Biochemist: The target is a peptidase S24-like family protein from Burkholderia.

Target sequence: MSVPIPLSISAPLELIDVGQRVQAGFPSPAQDHQQRRIDLNEILVLNPLSTFLFRVSGDSMVEARIYDGDQLIVDRSVEAAPGRIVLACVDGEFTVKILQRHKGSVFLQPANAAYETIRFHEGQELTIWGVVTWNLRQILHDKVGRP

Starting minibinder: GKTSTSEYEGEYDPGVTNEELIAFFRDVVEAILDEIEAASEDEDDEDDELWADIYLWEITGQDGEITRTFIIVVRVIRRGDEDEYTYIFRLRLR

In silico complex, binder last:
Amino acid sequence: MSVPIPLSISAPLELIDVGQRVQAGFPSPAQDHQQRRIDLNEILVLNPLSTFLFRVSGDSMVEARIYDGDQLIVDRSVEAAPGRIVLACVDGEFTVKILQRHKGSVFLQPANAAYETIRFHEGQELTIWGVVTWNLRQILHDKVGRP
Amino acid sequence: GKTSTSEYEGEYDPGVTNEELIAFFRDVVEAILDEIEAASEDEDDEDDELWADIYLWEITGQDGEITRTFIIVVRVIRRGDEDEYTYIFRLRLR
């Protein structure tokens, strides 16, 4: 059972100007006079104290391009609203779904037609734990060595 | 050992394939490895090993337009003293 894990990205920063060694018709760090260091935490993480990683399990969200094994960035400081992808807690288990509202009723909609919508009546508690702000998927892992 | 993270922003032209981007960043990795080897050559014996992991990540947001962002993480592991240098390149479609 997956649970959210606080996001932590920290390391001593050491800049290496690699742009001077890369050329070709692809825009590159070789234009180092315009190069700026960018902290991914500042781009992906609006509030580090409210931001968590959640590993996706299952395929209920594939039509939203969220697949088994993806890592989600979940921010508890972002206001949940209809249409947002949220991390919710249902019967003590975390699930990723689309938050929807229709005529005062709140329900959790999968992004996969093979799955049933999770419906709640007024008076039933629904815990929206956080809003999914980013999806991270590894496309390639390769290794290069110099023995 | 030492650890560090360097982050860079860039753009790619429409029509550039993932394969072309990967090839470009393999050249970047080779340049990084060359610089690290040069920095250690006077001080260490020849038993050092340099390894880099190259990751390509697709990062997608749910607000408005879905933006495809690739992150390449280069890790260099040197034998005898494990130093780790992470380089992150965020690329947006121009």
């Amino acid at each position: 059972m997956s649970v959210p894990i606080p996001l932590s990205i920290s390391a001593p920063l050491e800049l290496i100007d690699v742009g001077q060694r890369v050329q070709a018709g692809f825009p590159s760090p070789a234009q180092d006079h315009q190069q700026r260091r960018i902290d991914l935490n500042e781009i992906l993480v609006l509030n580090p104290l409210s931001t968590f990683l959640f590993r996706v399990s299952g395929d209920s969200m594939v039509e939203a391009r969220i697949y088994d094994g993806d890592q989600l960035i979940v921010d508890r400081s972002v206001e949940a609203a209809p249409g947002r992808i949220v991390l919710a807690c249902v019967d003590g288990e975390f699930t990723v779904k689309i938050l929807q509202r229709h005529k005062g009723s709140v329900f959790l909609q999968p992004a996969n037609a093979a799955y049933e919508t999770i419906r709640f009546h007024e008076g039933q508690e629904l815990t929206i734990w956080g809003v999914v702000t980013w999806n991270l998927r590894q496309i390639l892992h390769d290794k290069v060595g110099r023995p | 050992g030492k650890t560090s993270t360097s982050e860079y922003e860039g753009e790619y032209d429409p029509g550039v394939t993932n394969e072309e981007l990967i090839a470009f960043f393999r050249d970047v990795v080779e340049a990084i490895l060359d610089e690290i080897e040069a920095a250690s050559e006077d001080e260490d014996d020849e038993d050092d090993e340099l390894w880099a992991d190259i990751y390509l990540w697709e990062i997608t947001g749910q607000d408005g337009e879905i933006t495809r962002t690739f992150i390449i993480v280069v890790r260099v592991i040197r034998r005898g003293d494990e130093d780790e240098y992470t380089y992150i390149f965020r690329l947006r479609l121009r």

Structural biologist: All the structures and binding effects here come from computation rather than measurement.

Biochemist: Which direction does affinity move with the binder swaps p.Leu21Lys and p.Glu58Gly?

Structural biologist: Sharply downward, in the prediction. Leu21, in the binder's helix, has no steady target contact. Glu58, in its second strand, forms salt bridges with target Arg65 and Arg137, pairs backbones with Arg137 and rests against Ile139. Glycine removes the charge and may loosen the strand, but no reliable pose emerges, and the swaps' effects cannot be separated. The starting design remains our template, the best so far.

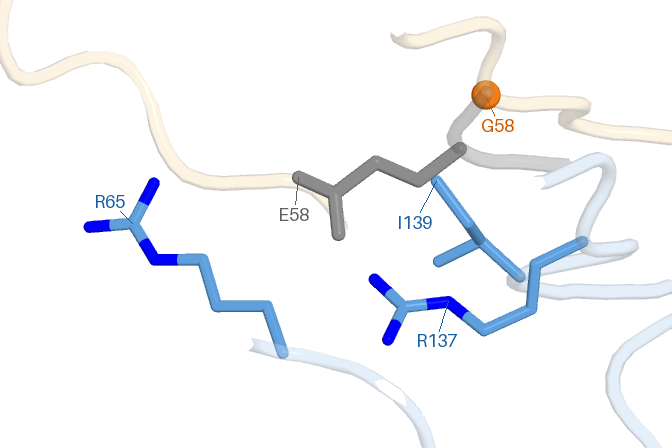
The p.Glu58Gly swap, with the old side chain gray, the new residue orange, and target Arg65, Arg137 and Ile139 blue. These views use one predicted model apiece and draw its polar contacts as dashes; the discussion ignores those that don't recur across predictions.

Biochemist: Would the binder bind better or worse after p.Phe89Leu?

Structural biologist: Neither; predicted binding is similar. In the fourth strand, leucine reaches target Phe26 where phenylalanine has no steady partner, and a shifted pose brings binder Leu33 against target Val144. These hydrophobic contacts bring no evident benefit, so the template stays.

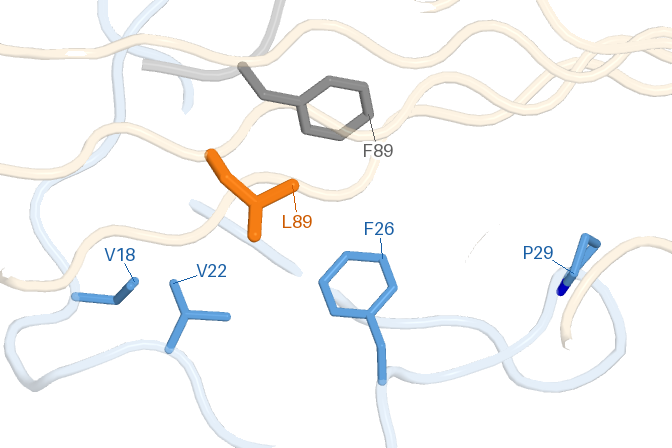
The p.Phe89Leu swap with target Val18, Val22, Phe26 and Pro29.

Biochemist: What's the binding verdict on p.Arg26Tyr?

Structural biologist: Favorable: stronger predicted binding. This helix position trades a salt bridge with target Asp142 for a hydrogen bond to it, plus packing against target Val144. Tyrosine probably suits the spot by serving both a polar and a nonpolar neighbor. As the pose adjusts, binder Asn18 meets target Ile139, while binder Gln62 loses contacts with target Arg84 and Ile85. Tyr26 joins the template.

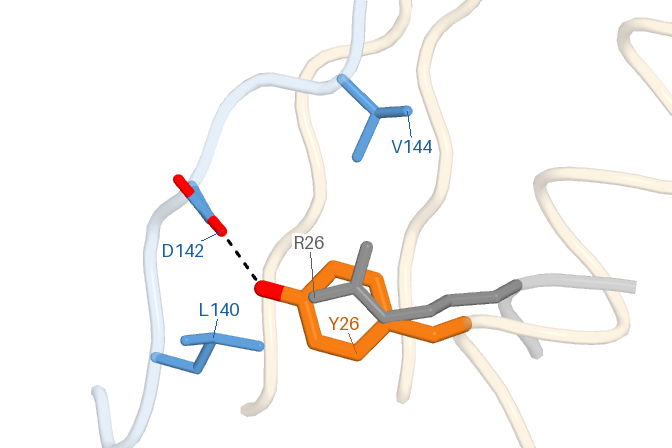
The p.Arg26Tyr swap with target Leu140, Asp142 and Val144.

Biochemist: Which way does affinity go with p.Glu11Ile and p.Ala31Ile?

Structural biologist: Nowhere; computed affinity stays about level. Neither position, in the first strand and helix respectively, steadily touches the target before or after, so the added hydrophobic bulk seems to go unused. Binder Tyr26 gains target Leu140, while binder Val29 loses target Val144. Neither swap is kept.

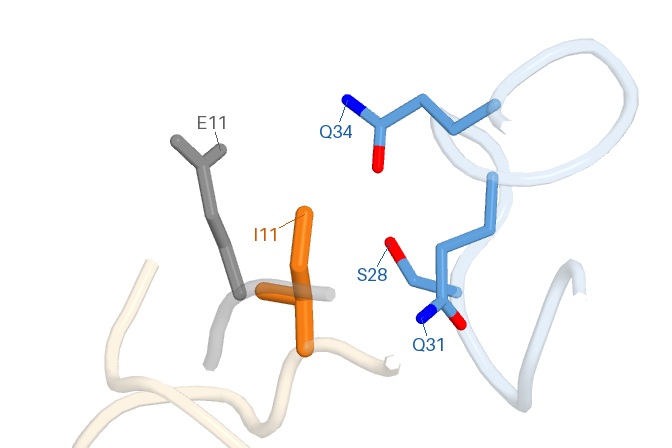
The p.Glu11Ile swap with target Ser28, Gln31 and Gln34.

Biochemist: Is binding better or worse after p.Thr3Ser?

Structural biologist: Neither, it is expected to be similar. This removes a methyl group from a first-strand position with no lasting target contact. In the shifted pose, binder Gln62 regains its hydrogen bond to the target's Ile85 backbone, while binder Glu7 and Asp53 lose contacts with target Ile38 and His141, respectively. The template keeps threonine.

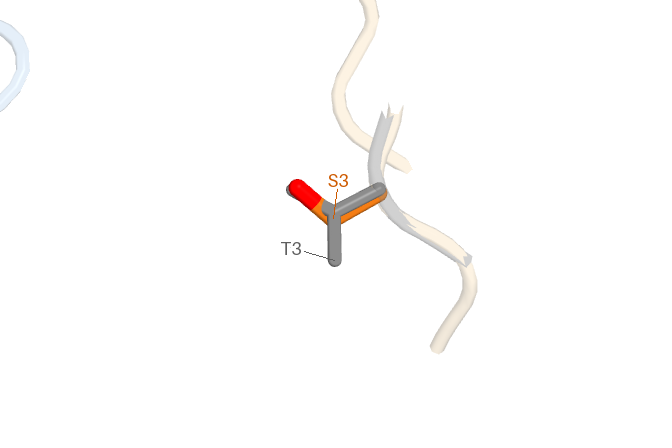
The p.Thr3Ser swap, with the old binder overlaid on the new pose and no target residue near enough to draw.

Biochemist: What's the verdict on p.Val29Ala with p.Gln62Glu?

Structural biologist: Favorable: modelled binding strengthens. In the helix, alanine gives up valine's contact with target Val144. In a loop, Glu62 replaces glutamine's hydrogen bond to the target's Val132 backbone with a salt bridge to Arg84 and packing against Thr133. The pose also moves, adding Tyr26 packing against target Asp142 and shedding contacts at target Ile38 and Ile139. The new charge pair is a plausible cause, though this trial isolates neither swap. Both enter the template.

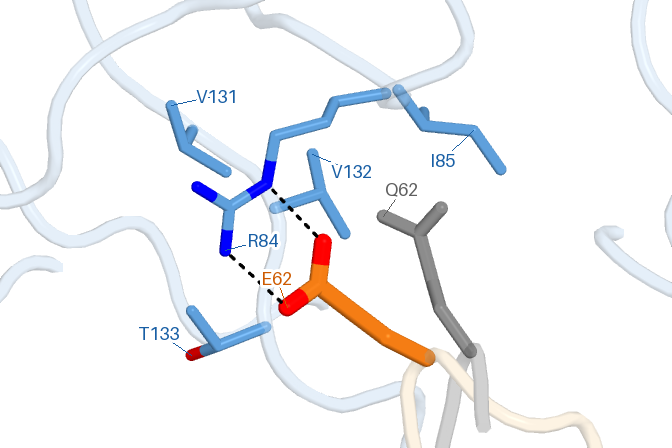
The p.Gln62Glu swap with target Arg84, Ile85, Val132 and Thr133.

Biochemist: Where does affinity move with p.Asn18Arg and p.Trp51Glu?

Structural biologist: It is predicted to stay put. In the helix, Arg18 settles against target Ile139, which asparagine only grazes. In the second strand, Glu51 loses tryptophan's packing against target Lys143. Binder Asp53 gains a salt bridge to that lysine, but binder Glu37 and Leu50 lose contacts with target Arg146. Gains and losses may cancel, and the template is unchanged.

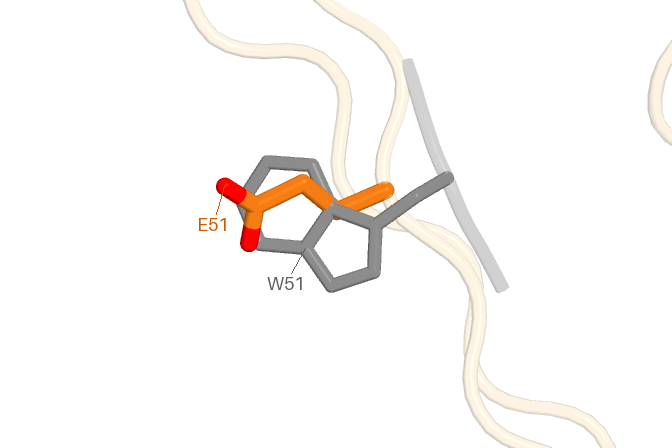
The p.Trp51Glu swap, with the old binder superimposed on the new pose and no target residue within drawing range.

Biochemist: Would it bind better or worse with p.Glu35Ala and p.Trp51Glu?

Structural biologist: Worse, by the prediction. Ala35 in the helix just brushes target Pro27, where glutamate has no steady contact. Glu51 replaces tryptophan's packing against target Lys143 with a salt bridge. The shifted pose adds contacts with target Phe26, Ile38 and Leu40 but loses binder Leu50's packing against target Arg146. These changes don't clearly explain the decline, and both swaps are dropped.

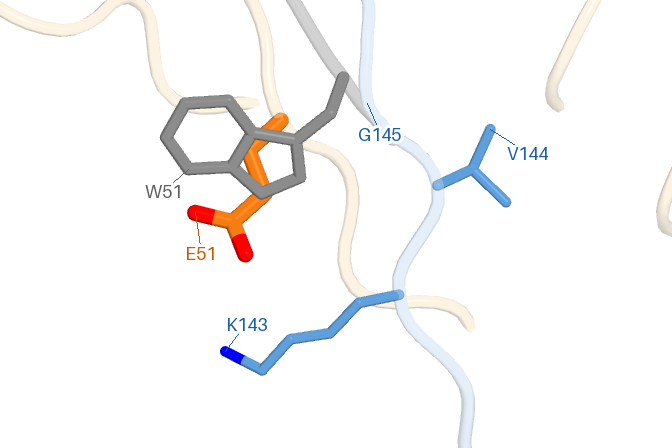
The p.Trp51Glu swap with target Lys143, Val144 and Gly145.

Biochemist: What's the verdict on p.Thr3Ser in the current template?

Structural biologist: Indifferent: no real change in computed binding. Position 3 again lacks a steady partner with either side chain, although the pose moves and binder Arg90 meets target Asp17. Threonine stays.

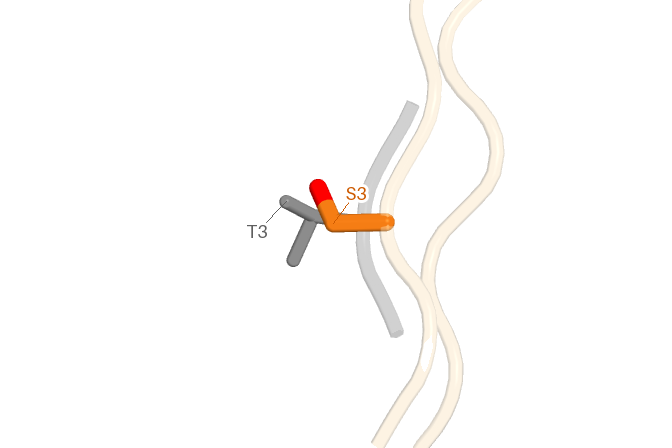
The p.Thr3Ser swap, with the old binder laid over the new pose and no target residue close enough to show.

Biochemist: Which direction does affinity take with p.Glu49Lys?

Structural biologist: It holds about steady in the prediction. The pose shifts, but neither side chain at this second-strand position engages the target, which may be why reversing the charge is tolerated. The template keeps glutamate.

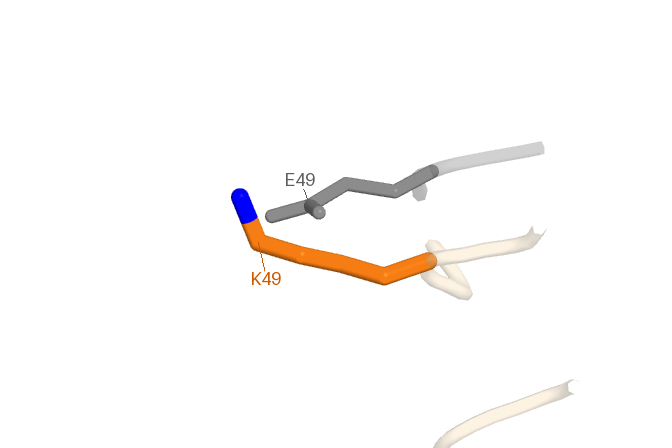
The p.Glu49Lys swap, with no target residue near enough to appear.

Biochemist: Is binding better or worse after p.Tyr26Arg?

Structural biologist: Worse, as modelled. Arginine restores the salt bridge to target Asp142 but gives up tyrosine's hydrogen bond and its packing against Asp142 and Val144. This reversal agrees with the earlier trial, suggesting that the ring's fit is worth more here than a charge pair. Tyr26 stays.

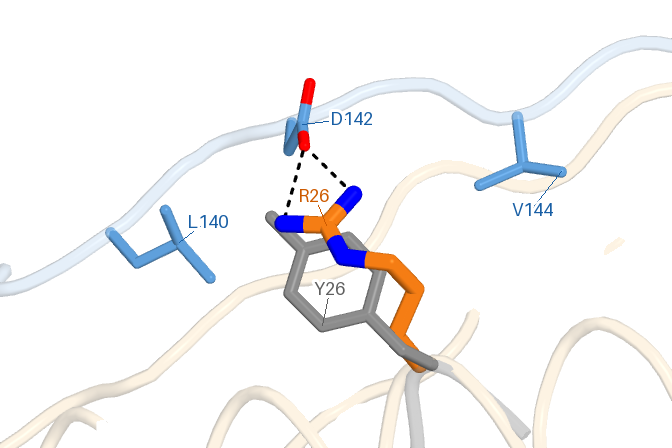
The p.Tyr26Arg swap with target Leu140, Asp142 and Val144.

Biochemist: What's the binding verdict on p.Asp27Ala?

Structural biologist: Unfavorable: weaker predicted binding. Neither residue at this helix position holds a steady target contact, and the shifted pose actually adds packing between binder Leu56 and target Leu140. The contacts leave the loss unexplained. The template keeps Asp27.

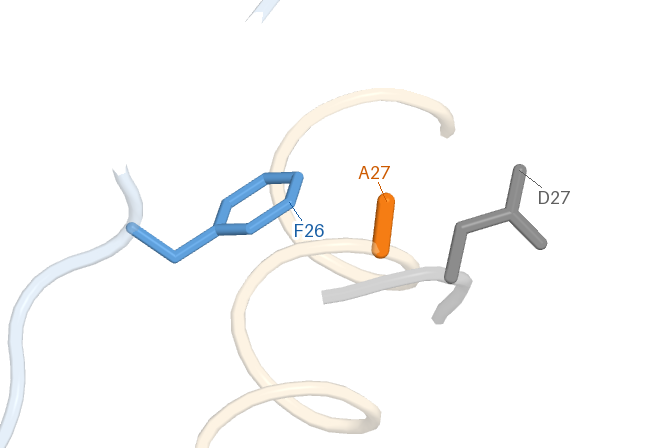
The p.Asp27Ala swap with target Phe26.

Biochemist: Which way does affinity move with p.Trp51Glu and p.Arg68Tyr?

Structural biologist: Upward, in the prediction. Glu51 gives up tryptophan's contact with target Lys143 and only skims Val144 and Gly145. Position 68, in the third strand, has no steady target partner either way. The pose shifts so that binder Asn18 and Ile22 meet target Ile139 and binder Tyr26 meets target Leu140, while binder Asp53 loses its hydrogen bond to target His141.

Better seating of the helix may explain the gain. Still, Glu51 appears in neutral, worse and better pairs, and Tyr68 is untested alone, so neither can take the credit. Both join the template.

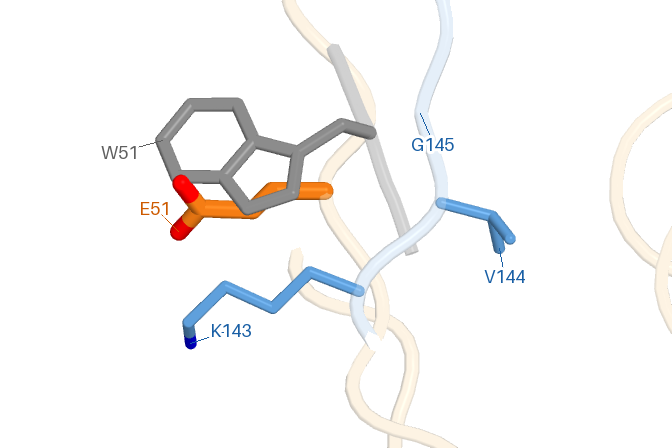
The p.Trp51Glu swap beside target Lys143, Val144 and Gly145.

Biochemist: Would the binder do better or worse with p.Tyr26Lys and p.Glu58Lys?

Structural biologist: Far worse, in computed binding. Lys26 still touches target Leu140 and forms a salt bridge with Asp142, but loses Val144. Lys58 keeps the backbone pairing with target Arg137, yet loses the salt bridges to Arg65 and Arg137 and puts a positive charge beside the latter. Repulsion probably contributes, though losing tyrosine may also cost something. Neither swap is kept.

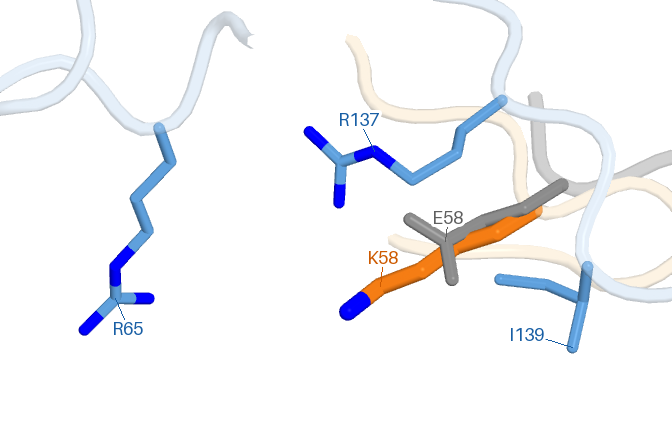
The p.Glu58Lys swap with target Arg65, Arg137 and Ile139.

Biochemist: What's the verdict on p.Glu7Asp with p.Ala52Gly?

Structural biologist: Indifferent: predicted binding hardly changes. In the first strand, Asp7 lies against target Arg37 and Ile38, whereas glutamate only grazes Val22. In the second, Gly52 preserves alanine's backbone hydrogen bond with target Val144, which needs no side chain. Binder Asp53 regains its bond to target His141 while binder Tyr26 loses target Val144, perhaps an even trade. The template stands.

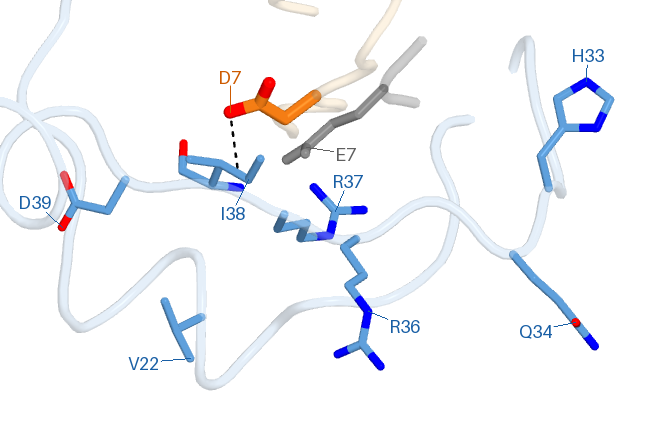
The p.Glu7Asp swap with target residues including Val22, Arg37 and Ile38.

Biochemist: Which design is best overall?

Structural biologist: The one carrying p.Arg26Tyr, p.Val29Ala, p.Trp51Glu, p.Gln62Glu and p.Arg68Tyr. It is predicted to bind far better than the start, with a confidently modelled interface.

Its sequence: GKTSTSEYEGEYDPGVTNEELIAFFYDVAEAILDEIEAASEDEDDEDDELEADIYLWEITGEDGEITYTFIIVVRVIRRGDEDEYTYIFRLRLR

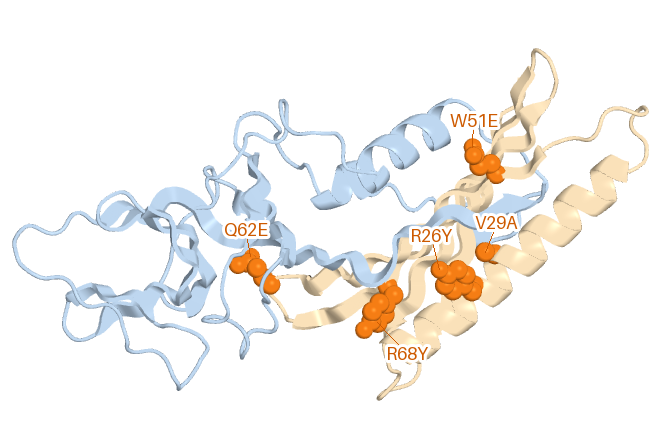
The whole final complex, with the target pale blue, the binder pale orange and side chains that differ from the start as orange spheres.

Biochemist: So what does this target want from a binder?

Structural biologist: The predictions favor a strand, binder residues 50 to 60, that pairs backbones with the target between Asn135 and Arg146. Along it, hydrophobic Ile54, Leu56, Trp57 and Ile59 together cover target Trp134, Leu136, Ile139, Leu140 and Val144. From the helix, they favor tyrosine at 26, combining packing with a hydrogen bond to target Asp142.

They also favor acidic side chains facing the target's arginines: Glu58 for Arg65 and Arg137, Glu62 for Arg84, and Glu30, Asp34 and Glu37 for Arg146. The evidence for 58 and 62 comes from paired swaps, and that for the other three from modelled contacts alone.

They argue against arginine at 26, alanine at 27 and, probably, glycine or lysine at 58. Extra contacts alone are a poor guide, since even a new salt bridge can accompany weaker predicted binding.